The starting design, an 80-residue minibinder, rested two helices against a Bet v I/Major latex protein domain-containing protein from Myrtoideae. All structures and outcomes here are computed predictions, untested by experiment.

Target: MAQLVKVEAQVELESPAEKVFDIFRRKSYLFPEIAPHVVKDVKLVSGDWDSVGSVWLWTQCDSGSGKETFEAFDDETKSITFKCLDGVAMNFYKSLKSSLQFSPEGERCTAKAVLTYEKQNADVPDANKYLEFTRSLLISVDGYLLKA

Starting design: SIYTPEEQEEYERLTERLEYYVAELMKLIKKRGDPKARKRMKEVRKILREILAKYSPKFVEDPYFQWHRELAENIIKRSE

On binder helix 1, E12 and E19 formed salt bridges with target K40 and K129, respectively. On helix 4, W67 and L71 lay against target F92 and P125, H68 hydrogen-bonded to target K129, and N74, I75 and R78 gathered around target D123.

## Round 1

Y11→H/M26→F/R78→N left predicted binding about the same. Binder position 26 traded target F92 for N121 and D123, while H11 found no steady partner. N78 replaced the salt bridge to target D123 with a hydrogen bond. These changes may have been minor or may have cancelled out, and none was kept.

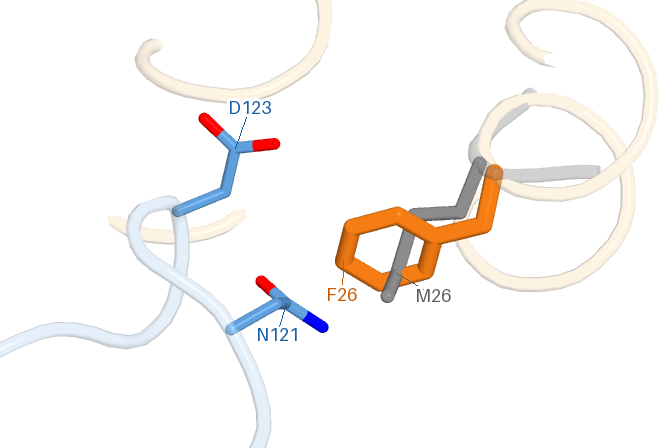
M26→F near target N121 and D123, with the old binder overlaid on the new pose (old side chain gray, new orange, target blue). Dashes in these pictures mark polar contacts in a single prediction; the discussion ignores those that don't recur across predictions.

## Round 2

Y64→Q made little difference to predicted binding and was set aside. The tyrosine had leaned on target D62 and K129, which glutamine only grazed, suggesting that the ring contributed little.

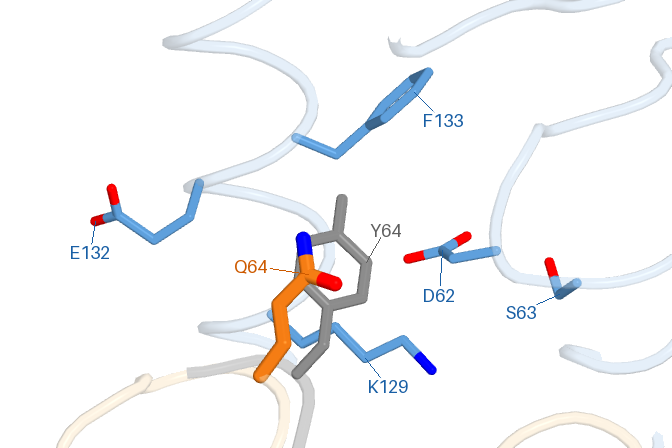
Y64→Q beside target D62, K129 and F133.

## Round 3

M26→H/L71→I gave a poorer predicted binder than the start, with no reliable placement on the target. Both original side chains had touched target F92. Histidine is more polar than methionine and isoleucine branches closer to the backbone than leucine, so either could have disturbed this hydrophobic patch.

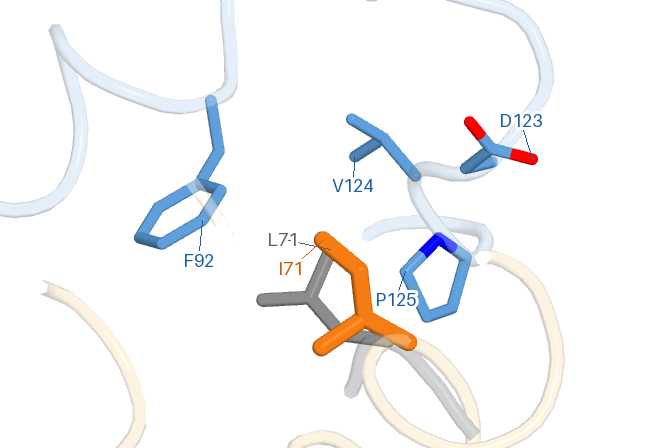
L71→I beside target F92, V124 and P125.

## Round 4

V22→A was predicted to boost binding greatly, and this became the best design so far. Valine and alanine both only brushed target F92, but neighboring binder A23 now met that ring. The smaller side chain probably let helix 1 settle more snugly.

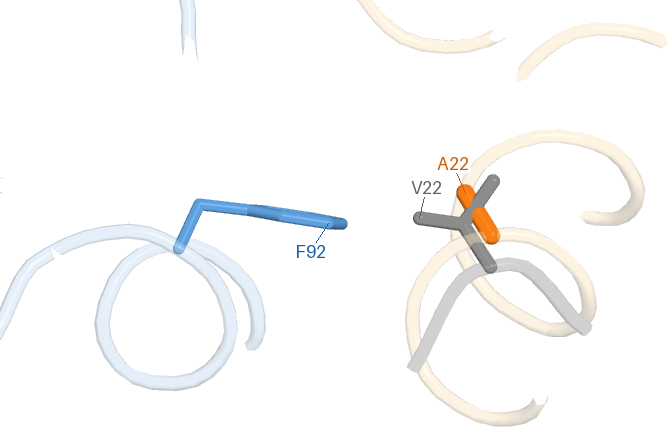
V22→A beside target F92.

## Round 5

Y11→A/W67→D/E70→Y was a far poorer predicted binder and could not be placed confidently. Binder W67 had contacted target F92, Y93, P125 and K129, hydrogen-bonding to Y93 and the D126 backbone. Replacing that broad ring with a small acid is a likely cause, although tyrosine beside target P125 may also have hurt.

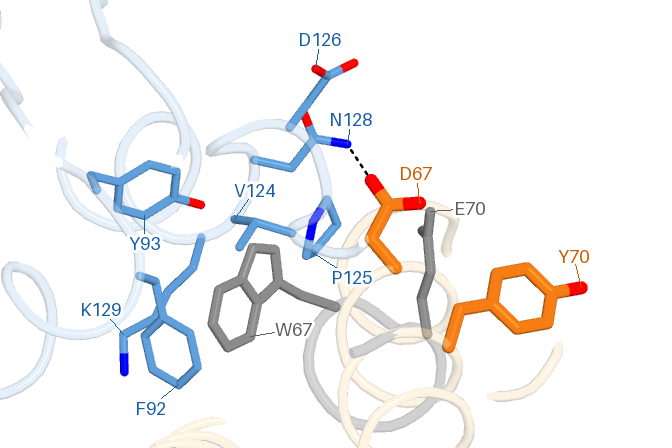
W67→D/E70→Y among target F92, Y93, P125 and K129.

## Round 6

With Y64→N, predicted binding stayed level with the best design so far, which was retained. Asparagine gave up tyrosine's contact and backbone hydrogen bond with target F133 and scarcely reached target D62 and K129. Again the ring seemed dispensable.

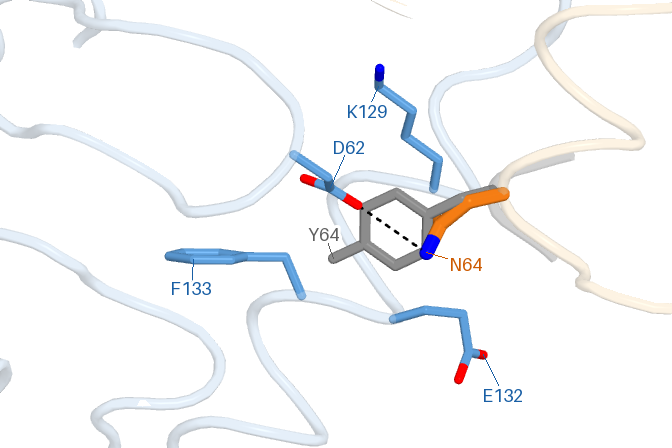
Y64→N near target D62, K129 and F133.

## Round 7

E70→W was predicted to diminish binding sharply. Glutamate and tryptophan both lay against target P125, so the contacts do not explain the loss. A bulky ring may simply fit poorly here.

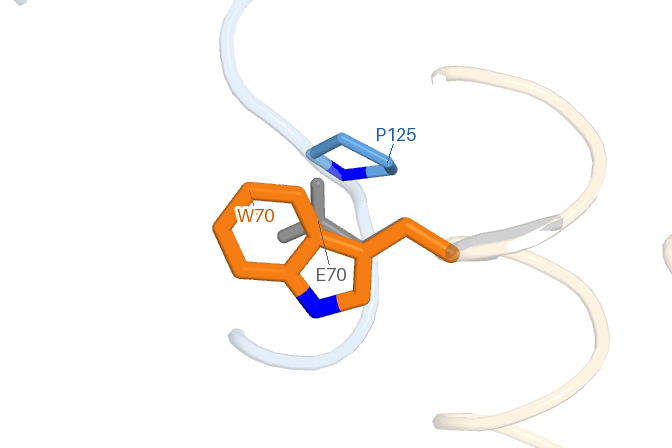
E70→W beside target P125.

## Round 8

D62→H/Y64→S produced a better predicted binder, and both edits were carried forward. Binder H62 lightly touched target D62, where the original aspartate had made no steady contact. S64 kept target K129 but released D62 and F133. Removing a negative charge near a target acid may have helped, though neither edit was tried alone.

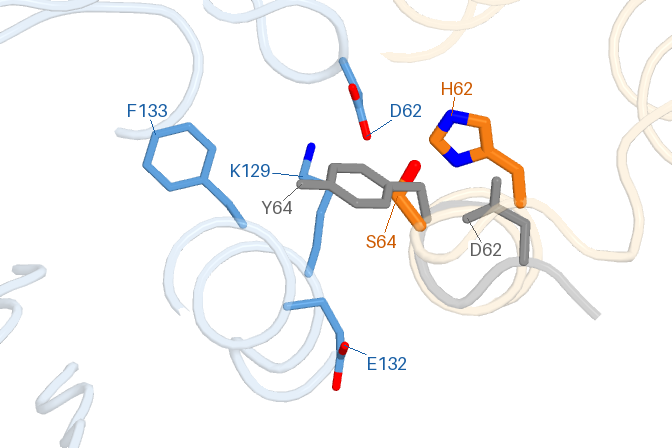
D62→H/Y64→S near target D62, K129 and F133.

## Round 9

E12→V/S64→R diminished predicted binding. Binder V12 touched target D62 but lacked glutamate's salt bridge to K40 and contact with C61. R64 gained a salt bridge to target D62 while staying against K129. One reading is that the new charge pair could not repay the lost one.

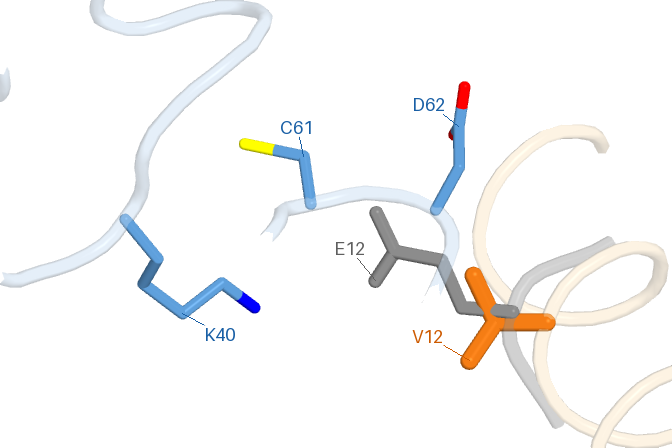
E12→V beside target K40, C61 and D62.

## Round 10

E19→M/H62→Y/L71→W yielded a much poorer predicted binder whose position on the target was uncertain. Methionine could not reproduce binder E19's salt bridge to target K129, and tryptophan may have been too large for leucine's place against target F92 and P125. The edits' separate effects were unresolved.

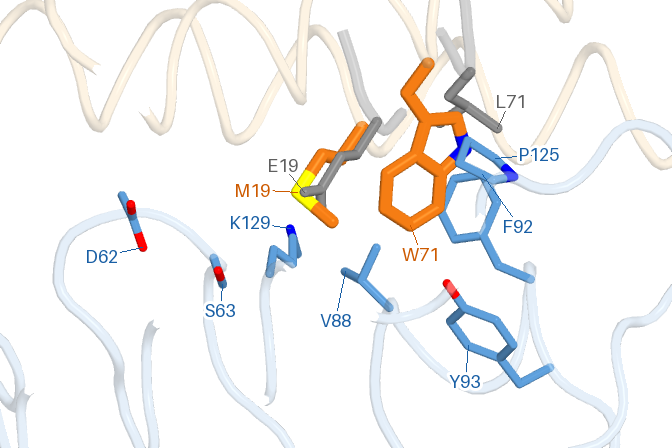
E19→M/L71→W among target V88, F92, P125 and K129.

## Round 11

N74→Y was predicted to diminish binding greatly. Tyrosine reached target F92, V124 and P125 and hydrogen-bonded to N121, but lost asparagine's bond to the D123 backbone. Binder E19 gained target S63 and G64, while E19 and A23 both left F92, and binder S64 left target K129. The ring apparently won its contacts by unsettling the wider interface.

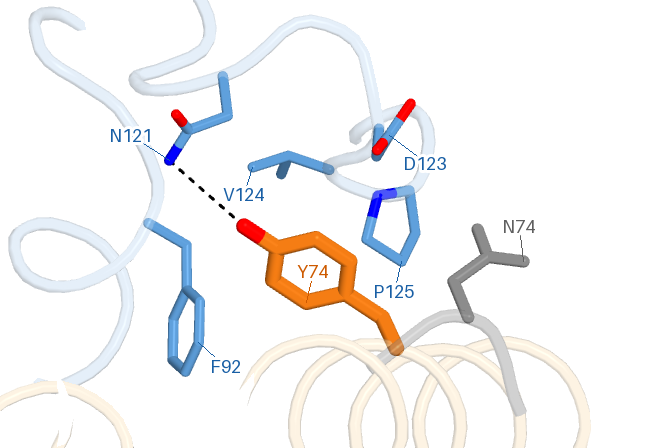
N74→Y among target F92, N121, D123, V124 and P125.

## Round 12

P63→R/E70→V/R78→N boosted predicted binding and became the best design so far. Where proline had only skimmed target E132, R63 formed a salt bridge with target D62 and a hydrogen bond to the H37 backbone. Binder V70 stayed against target P125, N78 hydrogen-bonded to target D123, and L71 gained target V124. Arginine's new bonds are a plausible explanation, but the gain belongs to the edits together.

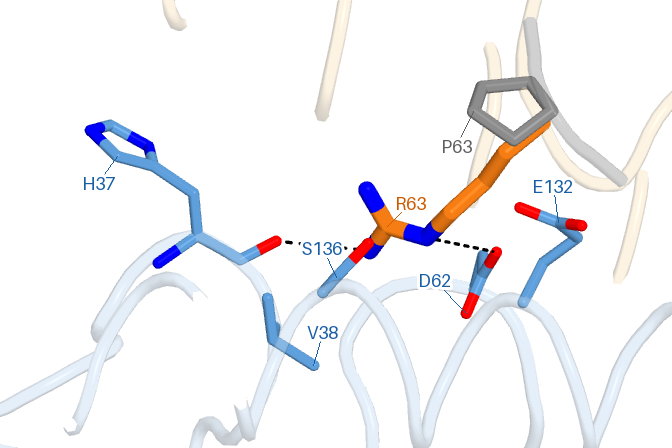
P63→R near target H37, D62 and E132.

## Round 13

R63→V/L71→Q/I75→G made a far poorer predicted binder, with no dependable bound arrangement. Valine could not supply arginine's polar bonds, and glutamine put a polar group where leucine had met target F92, V124 and P125. Glycine removed a side chain that had touched target D123 and may also have loosened the helix.

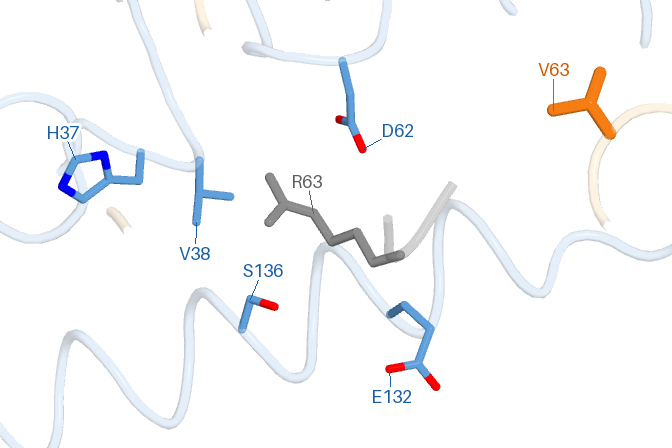
R63→V overlaid on the earlier pose, near target H37 and D62.

## Round 14

Predicted binding was greatly diminished by E19→I/M26→Y, and no convincing complex emerged. Isoleucine removed the charge that had paired with target K129. Tyrosine put a rigid ring where flexible methionine had fitted against target F92 and Q120. Either could have been responsible.

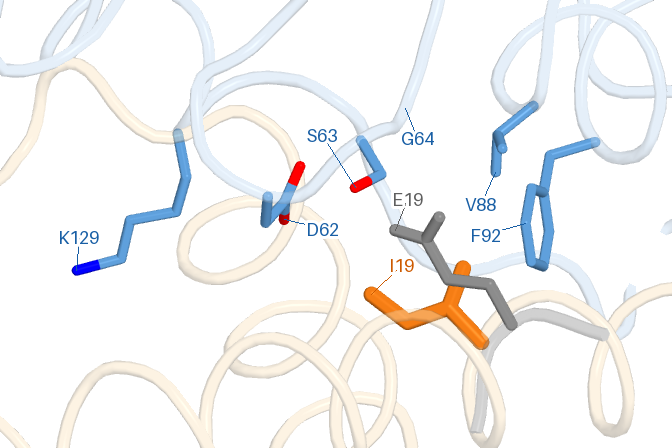
E19→I near target V88, F92 and K129.

## Round 15

S64→N/H68→Q/L71→F was a much poorer predicted binder, without a trustworthy placement. Asparagine had been tolerated at binder position 64, so suspicion falls on losing histidine's hydrogen bond to target K129 or crowding target F92 and P125 with phenylalanine.

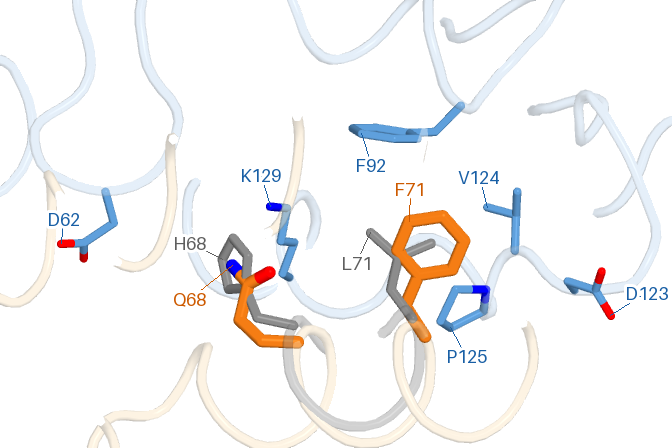
H68→Q/L71→F among target F92, P125 and K129.

## Round 16

E19→K alone was predicted to diminish binding severely, leaving the binder's position unresolved. Glutamate had rested on target V88 and F92 while pairing with K129. Reversing its charge probably turned that attraction into repulsion, consistent with the losses in both variants that made this position neutral.

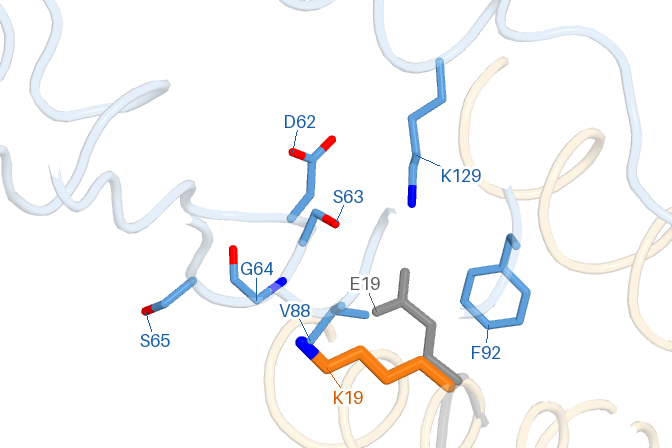
E19→K overlaid on the earlier pose, near target V88, F92 and K129.

## Round 17

N74→L gave a far poorer predicted binder. Leucine still touched target D123 but could not hydrogen-bond to its backbone. Target V124 switched from binder L71 to M26, and binder Y11 gained target D62. Since leucine is close to asparagine in size, the missing bond, also lost with tyrosine, looks like the shared cause.

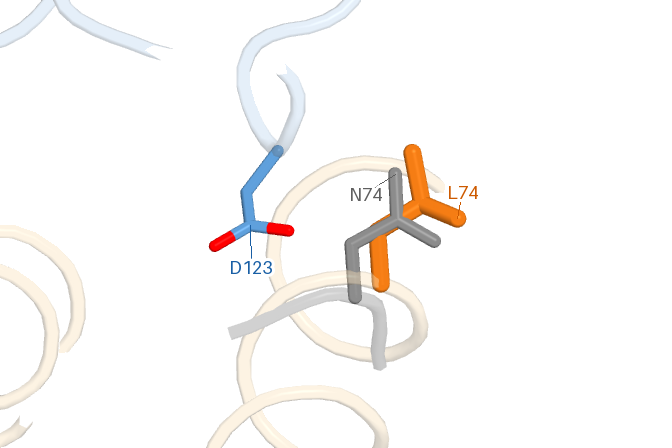
N74→L beside target D123.

## Round 18

A22→V/R63→Y/H68→Q strongly diminished predicted binding. Binder V22 took over target F92 from A23, and M26 lost target Q120. Y63 lay against target K129 and E132 without arginine's bonds to H37 and D62, while Q68 hardly reached K129. Each edit removed an interaction, so all may have contributed.

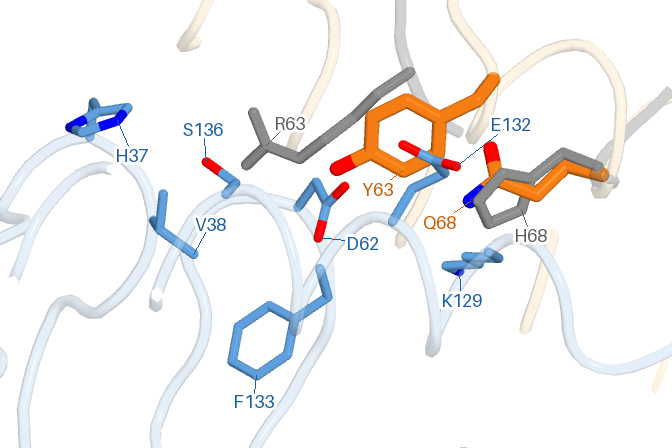
R63→Y/H68→Q near target H37, D62, K129 and E132.

## Round 19

E12→R/E19→K/A23→S was a far poorer predicted binder than the best design so far and could not be positioned reliably. Positive charges replaced the partners of target K40 and K129, and polar serine replaced the alanine against target N91 and F92. E19→K had caused a large loss alone and may have sufficed here.

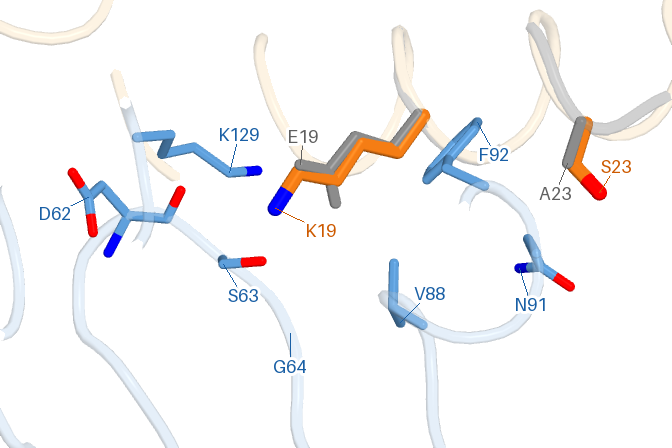
E19→K/A23→S overlaid on the earlier pose, near target N91, F92 and K129.

## The design and its interface

The best design overall came from round 12. It carried V22→A/D62→H/P63→R/Y64→S/E70→V/R78→N and was a far better predicted binder than the start, with a confidently modelled interface.

Final design: SIYTPEEQEEYERLTERLEYYAAELMKLIKKRGDPKARKRMKEVRKILREILAKYSPKFVEHRSFQWHRVLAENIIKNSE

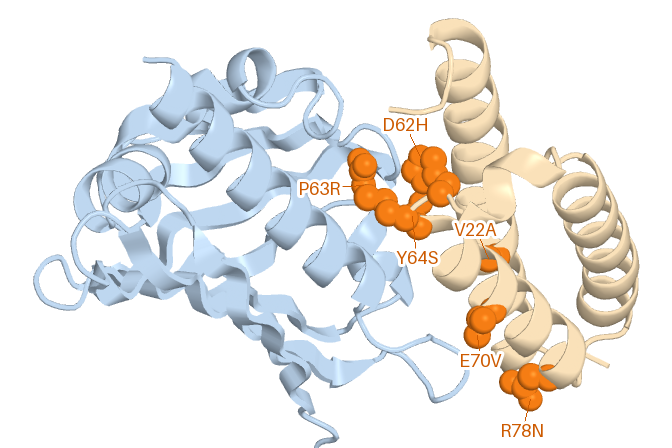
The final complex, with the target pale blue, the binder pale orange and side chains changed from the start as orange spheres.

The predictions favor a binder that covers target F92 and P125 with closely fitting hydrophobic side chains and surrounds them with matched polar groups. Single edits give the firmest guidance: a small alanine at binder position 22, glutamate at 19 to pair with target K129, and asparagine at 74 to bond with the target D123 backbone.

Combined edits suggest, less certainly, keeping binder A23, M26, W67 and L71 around target F92, with E12 facing target K40, H68 facing K129 and R63 facing D62. Binder position 64 appears not to need a ring, nor 78 a charge. The predictions argue against a positive charge at 19, a bulky aromatic at 70, and trading the hydrogen bond at 74 for more hydrophobic contact.